Scientist: The target is a nuclear transport factor 2 family protein from Mycobacterium sp., with this sequence: MTDLAGSMGKLLAMWMDRDPQSRRSSIETYLAPDVEFRSPFGQARGYDELEKYSDFLQGKYPGTGFFVDGPVQVIGDYVRLPFVLKEHDGSTVATGQDFLRLAADGRAELMYAFFDE

The starting binder is a nanobody, numbered sequentially along its chain: QVQLQESGGGLVQAGGSLRLSCAASGRSISNYAMGWFRQAPGKEREFVAAISASGDRTNYADSVKGRFTISRDNAKNTVYLQMNSLKPEDTAVYYCAAGRLGGGEPNVEYWGQGTQVTVSS

Colleague: Every structure we discuss, and every gain, loss or tie, is a computational estimate rather than a measurement.

Scientist: What does R57Q, in the binder's CDR2, do to the interaction with the target?

Colleague: It is predicted to loosen it. The binder's Arg57 forms a salt bridge with target Glu109 and lies against target Arg101, despite their like charges. Glutamine removes both the attraction and the repulsion while remaining fairly long, and may offer nothing in exchange. The mutant has no reliable docking position, so that is only an inference.

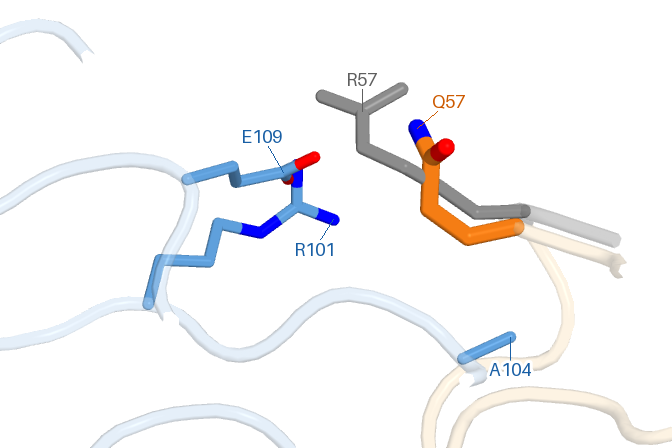
R57Q near target Arg101, Ala104 and Glu109, with the old side chain gray, the new one orange and target residues blue. Here and below, any dashes link polar atoms that lie close in one sampled model; the description keeps to bonds found in a majority of the models.

Scientist: Can the L101Q mutant, changed in CDR3, out-bind the parent sequence?

Colleague: No, it is expected to fall short. The binder's Leu101 rests on target Ser7, Met8 and Tyr30, a largely hydrophobic patch. The mutant cannot be placed with confidence, but a polar amide would probably give up water there without finding good partners.

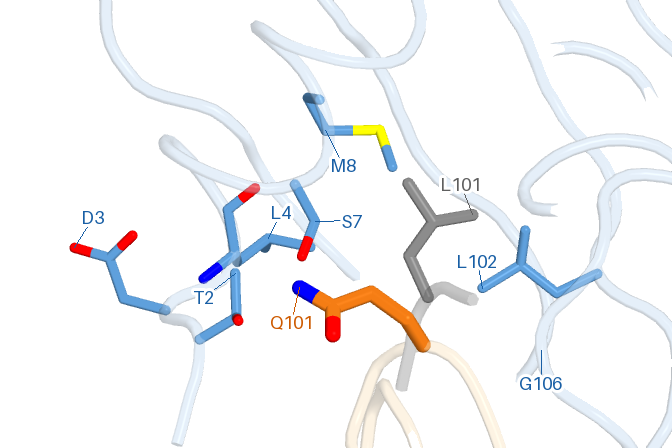
L101Q with target Leu4, Ser7, Met8 and Leu102.

Scientist: Gain, loss or no change from L101R?

Colleague: A predicted loss, again with an uncertain binding mode. Arginine replaces leucine's compact hydrocarbon with a long, charged side chain. Burying that charge beside target Met8 and Tyr30 is likely to be costly.

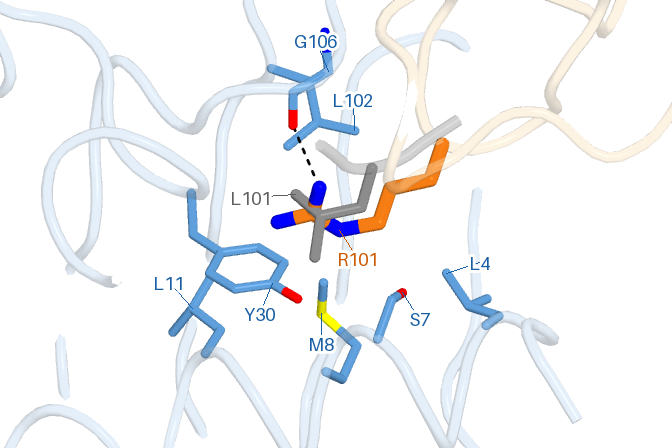
L101R with target Ser7, Met8, Leu11 and Tyr30.

Scientist: Suppose I say that G103E, also in CDR3, would impair recognition of the target. True?

Colleague: True, according to the prediction. The binder's Gly103 only grazes target Thr29, Asp105 and Arg107. Glutamate could in principle pair with that arginine, but no convincing complex emerges. Its length, or its charge near the aspartate, may be the trouble.

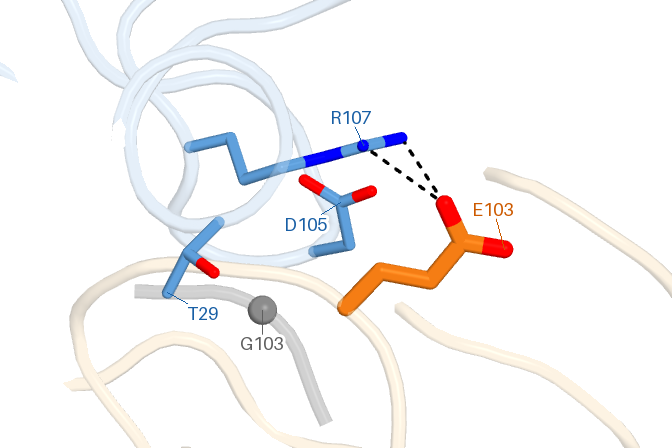
G103E with target Thr29, Asp105 and Arg107.

Scientist: Tell me what A50F in CDR2 does to the interaction.

Colleague: It weakens the modelled interaction. The binder's Ala50 sits against Ala104 in a target loop, a close meeting of small side chains. A phenyl ring plausibly needs more room than that, though the mutant's position is too uncertain to show a clash.

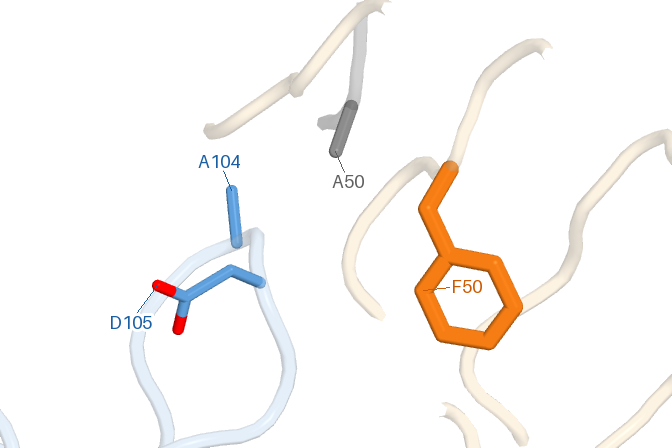
A50F beside target Ala104 and Asp105.

Scientist: Could L101T bind better than the parent sequence?

Colleague: No, it is predicted to bind less well, and it finds no well-defined fit. Threonine is shorter and more polar than leucine, so it probably cannot cover the target's Ser7, Met8 and Tyr30 as effectively.

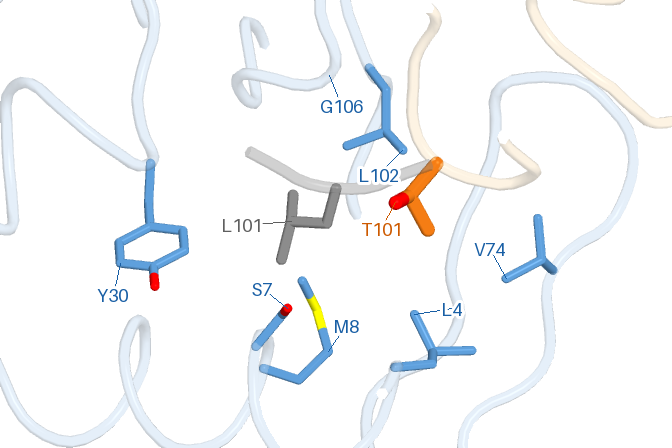
L101T with target Leu4, Ser7, Met8 and Tyr30.

Scientist: Is A50N a gain, a loss or no change?

Colleague: A computed gain, so A50N joins the parent sequence. The binder's Asn50 touches target Ala104 as the alanine did, and the binder's Ala33 now meets that residue too. No new hydrogen bond to the target appears. A modest increase in size may seat this loop more snugly, where phenylalanine seems too much.

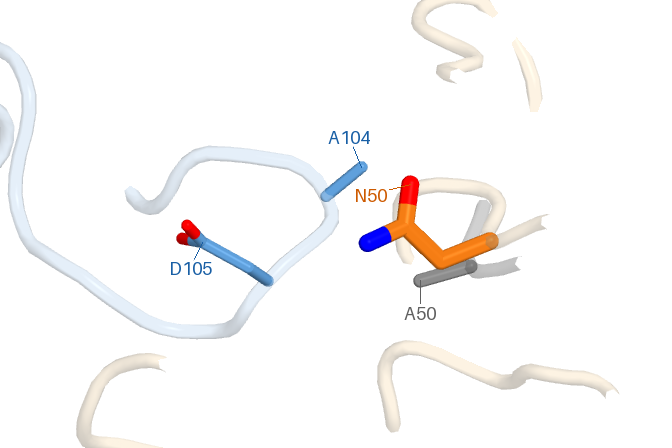
A50N beside target Ala104 and Asp105.

Scientist: My next claim is that N59W, in CDR2, would impair recognition. Is that true?

Colleague: True, and the predicted damage is large. The binder's Asn59 makes only glancing contact with target Ala104. With tryptophan there is no trustworthy arrangement of the complex, perhaps because the indole crowds the space that this target loop occupies.

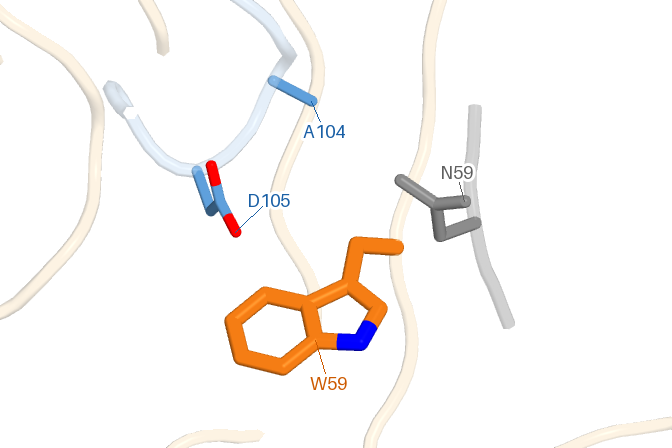
N59W near target Ala104 and Asp105.

Scientist: What does L101I do to the interaction?

Colleague: Nothing notable; the predicted interaction holds, and the parent sequence keeps leucine. The binder's Ile101 still reaches target Met8 and Tyr30, and trades Ser7 for Leu4. Elsewhere, binder Ala33 loses its packing with target Ala104, and binder Ala53 its packing with target Asp77. An aliphatic side chain of the same size seems to serve about equally well.

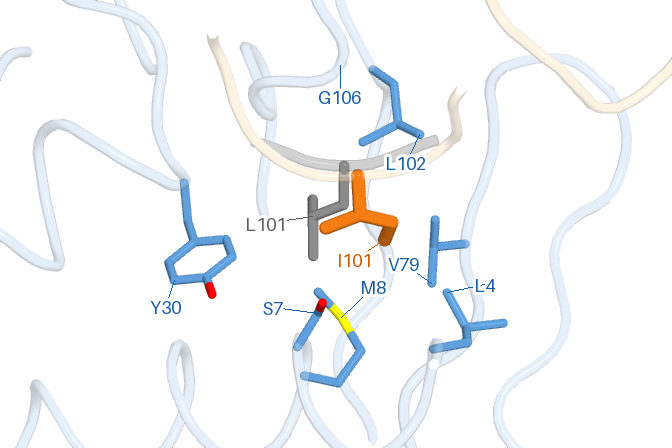
L101I with target Leu4, Ser7, Met8 and Tyr30.

Scientist: Can the R57F mutant out-bind the parent sequence?

Colleague: No, it falls far short in the prediction and has no dependable pose. The salt bridge from binder Arg57 to target Glu109 becomes impossible. A rigid, nonpolar ring is presumably a poor match for the charged surface formed by that glutamate and target Arg101.

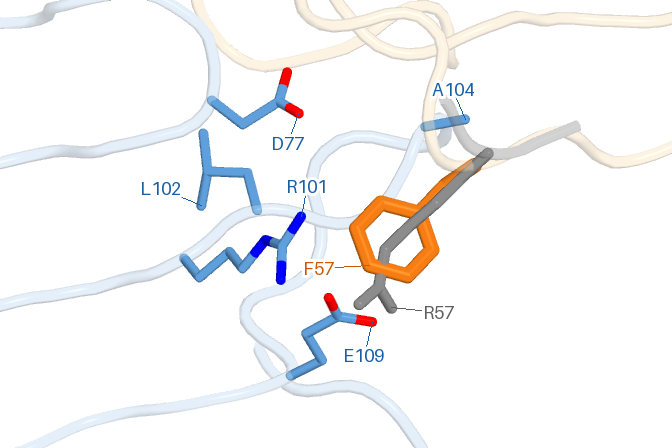
R57F with target Asp77, Arg101, Ala104 and Glu109.

Scientist: Gain, loss or no change from A53N in CDR2?

Colleague: Loss is the prediction. The binder's Ala53 nestles against target Gly76 and Asp77, and its backbone hydrogen-bonds to that aspartate. The mutant's placement is unresolved, but a larger side chain could hinder the close approach that this bond needs.

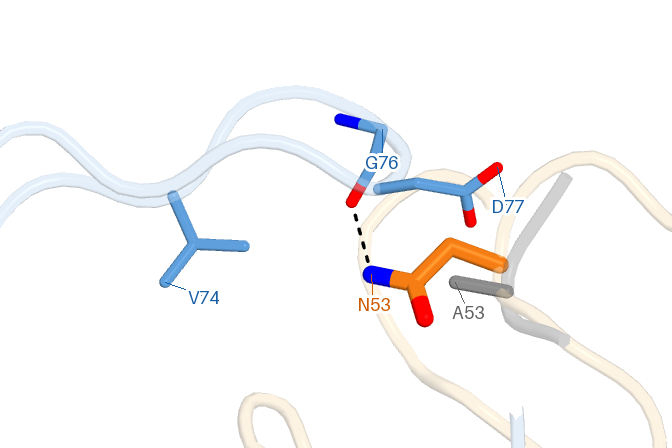
A53N with target Val74, Gly76 and Asp77.

Scientist: Would it be true to say that G103A impairs recognition?

Colleague: Not true; recognition is predicted to improve, and G103A is carried forward. In the current parent sequence, binder Gly103 makes a backbone-to-backbone hydrogen bond with target Thr29, whereas Ala103 makes one with target Ala104. Meanwhile, binder Asn31 loses its hydrogen bond and packing with target Val74, and binder Leu101 leaves target Ser7. The contacts alone don't explain the gain. A methyl group may steady CDR3 without glutamate's bulk or charge.

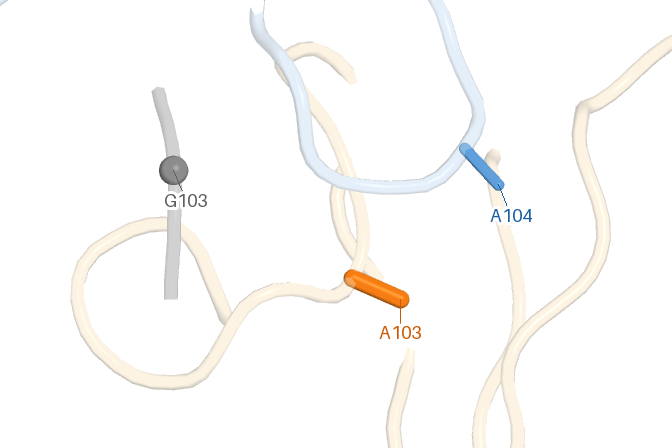
G103A with target Ala104, the old binder laid onto the new pose.

Scientist: How does G104N, the next position in CDR3, affect the interaction?

Colleague: It tightens the modelled interaction and becomes part of the parent sequence. The binder's Gly104 hardly reaches target Ala104 and Asp105. Asparagine lies against Asp105 and hydrogen-bonds to its backbone. A short, neutral amide seems well suited to an exposed loop backbone next to an acidic side chain.

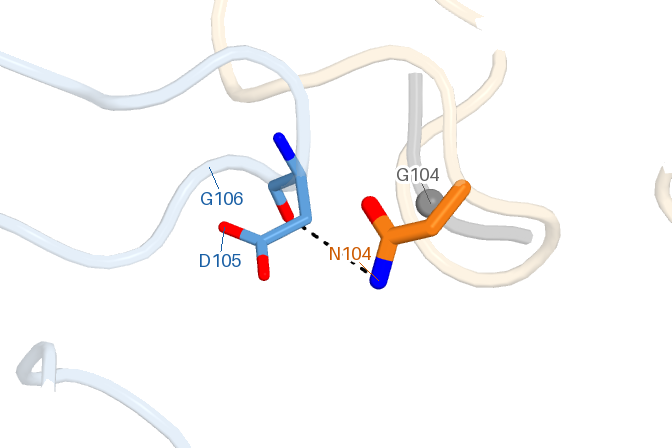
G104N with target Asp105 and Gly106.

Scientist: Can R100K, in CDR3, beat the parent sequence?

Colleague: No, its computed binding is weaker. The binder's Arg100 spans target Leu4 and Val74, while lysine keeps only Val74. Binder Ala33 picks up contact with target Ala104, evidently without making up the difference. Since both side chains are positive, arginine's reach and broad, flat end probably matter more than charge alone.

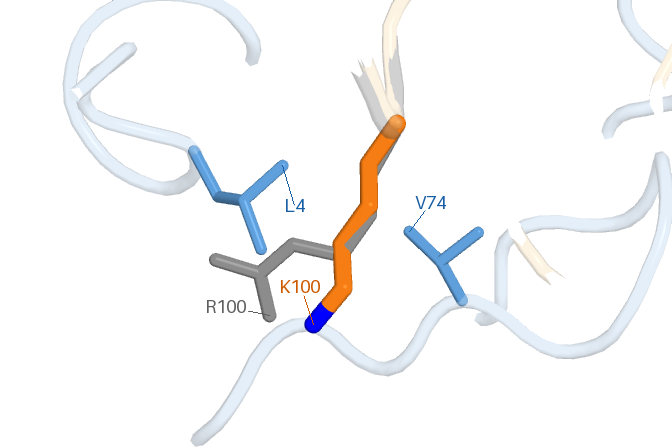
R100K with target Leu4 and Val74.

Scientist: And S52Y in CDR2: gain, loss or no change?

Colleague: No change is predicted, so serine stays. The binder's Ser52 touches just target Ala104. Tyrosine extends that to target Asp77, Arg101, Ala103 and Glu109, with a hydrogen bond to the glutamate. Binder Ala33 also meets target Ala104, and binder Leu101 meets target Leu102. Why all this brings no benefit is unclear, though stripping water from charged groups could offset it.

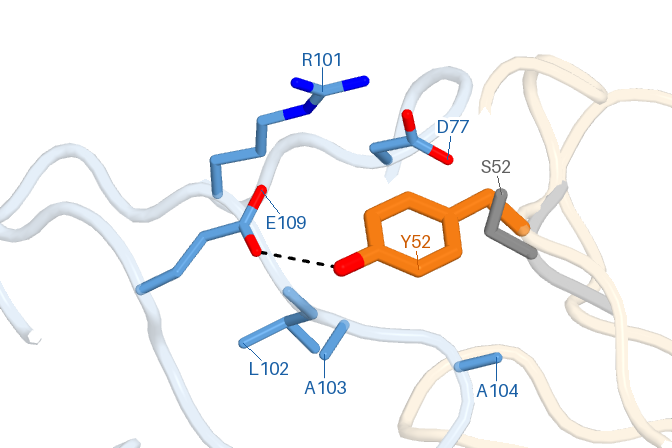
S52Y with target Asp77, Arg101, Ala103, Ala104 and Glu109.

Scientist: I propose that L101W would impair recognition. True?

Colleague: True, it is expected to be severely impaired. The binder's Leu101 now sits against Leu4 and Met8 on a target helix. Tryptophan is hydrophobic too, but much larger and flatter. The mutant yields no credible docked structure, which suggests that the site limits size or shape.

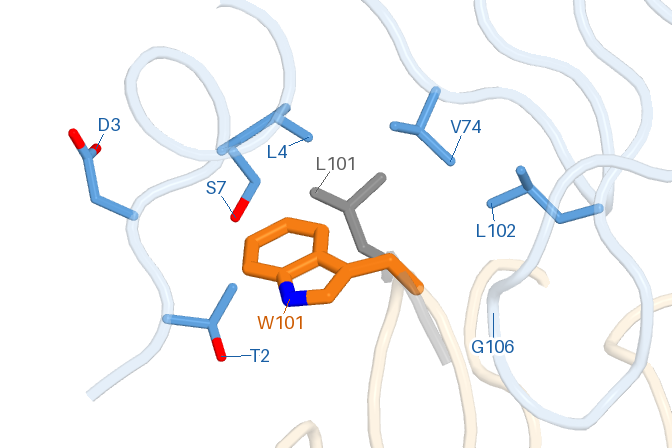
L101W with target Leu4, Ser7, Val74 and Leu102.

Scientist: What does R57S do to the interaction?

Colleague: It is predicted to strengthen it, and the parent sequence takes on R57S. The binder's Arg57 gives up its salt bridge and packing with target Glu109, but also its uncomfortable closeness to target Arg101. Serine tucks against target Ala103 and hydrogen-bonds to the backbone of target Ala104, while binder Leu101 gains contact with target Leu102.

So the salt bridge is dispensable. A short hydroxyl side chain may reach the backbone in a way that glutamine and phenylalanine cannot, although those mutations were made in earlier parent sequences.

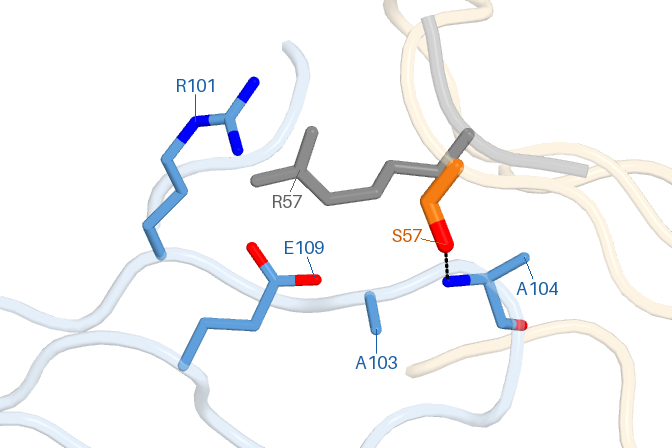
R57S with target Arg101, Ala103, Ala104 and Glu109.

Scientist: Can the L101F mutant out-bind the parent sequence?

Colleague: No, it is predicted to fall well short. The binder's Phe101 keeps leucine's contacts with target Leu4, Met8 and Leu102 and adds Ser7 and Val74, so the contacts don't account for the drop. Taken with tryptophan, it suggests that an aromatic ring fits awkwardly here, even when it touches more of the target.

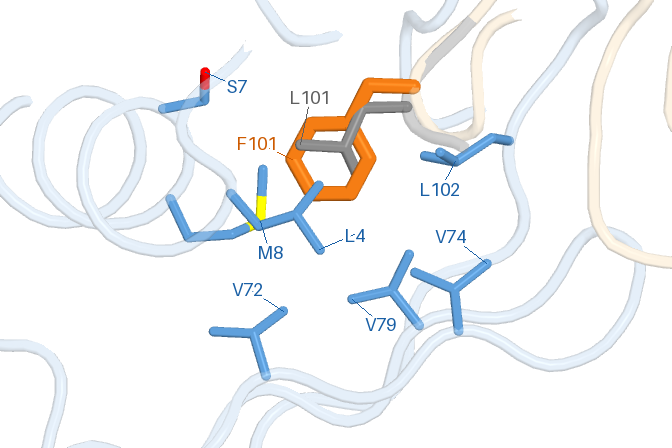
L101F with target Leu4, Ser7, Met8, Val74 and Leu102.

Scientist: Gain, loss or no change from N107Y in CDR3?

Colleague: A loss in predicted binding. The binder's Asn107 hydrogen-bonds through its backbone to target Thr2. Tyrosine instead leans on target Ser7 and Gly106, and that bond disappears. Since the bond uses the main chain, the ring may be shifting the loop in return for less useful packing.

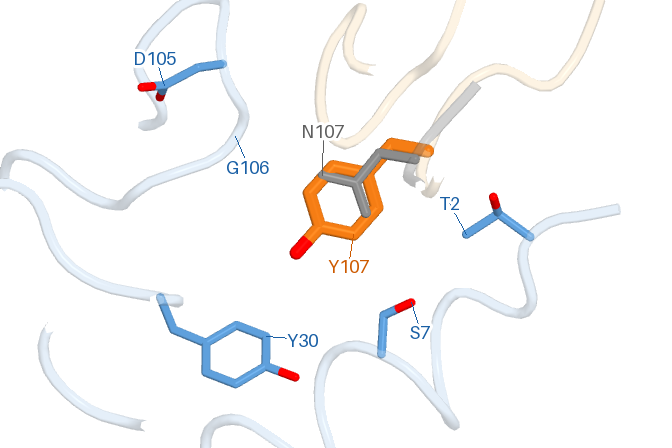
N107Y with target Thr2, Ser7 and Gly106.

Scientist: Which design comes out best overall?

Colleague: The one carrying A50N+R57S+G103A+G104N. It is predicted to bind far better than the starting nanobody, with a confidently modelled interface. Its sequence is: QVQLQESGGGLVQAGGSLRLSCAASGRSISNYAMGWFRQAPGKEREFVANISASGDSTNYADSVKGRFTISRDNAKNTVYLQMNSLKPEDTAVYYCAAGRLGANEPNVEYWGQGTQVTVSS

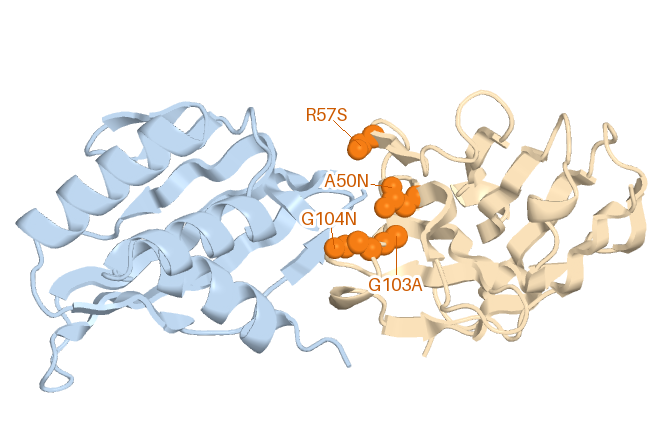
The whole final complex, with the target pale blue, the binder pale orange and the side chains that differ from the start as orange spheres.

Scientist: So what does this target want from a binder?

Colleague: The predictions favor small or modest side chains around the target loop containing Ala104 and Asp105. The binder's Asn50 and Ser52 pack there, while its Ser57, Ala103 and Asn104 hydrogen-bond to the loop's backbone.

On the hydrophobic patch of target Leu4, Met8 and Leu102, they favor a medium-sized aliphatic residue at binder position 101, either leucine or isoleucine. Beside it, arginine is preferred to lysine at binder position 100, spanning target Leu4 and Val74.

The remaining contacts look worth preserving. Binder Asn31, Ala53 and Ser54 hold the target's Ile75 to Asp77 stretch, binder Asp56 forms a salt bridge with target Arg101, and the backbone of binder residues 106 to 108 hydrogen-bonds to target Thr2.

The predictions disfavor the aromatic rings tried at binder positions 50, 57, 59, 101 and 107, polar or charged residues at 101, glutamine at 57, asparagine at 53 and glutamate at 103. Extra contact alone is a poor guide, as the tie with tyrosine at 52 and the loss with phenylalanine at 101 show. The modelled gains come from compact side chains, most often at positions that hydrogen-bond to the target's backbone.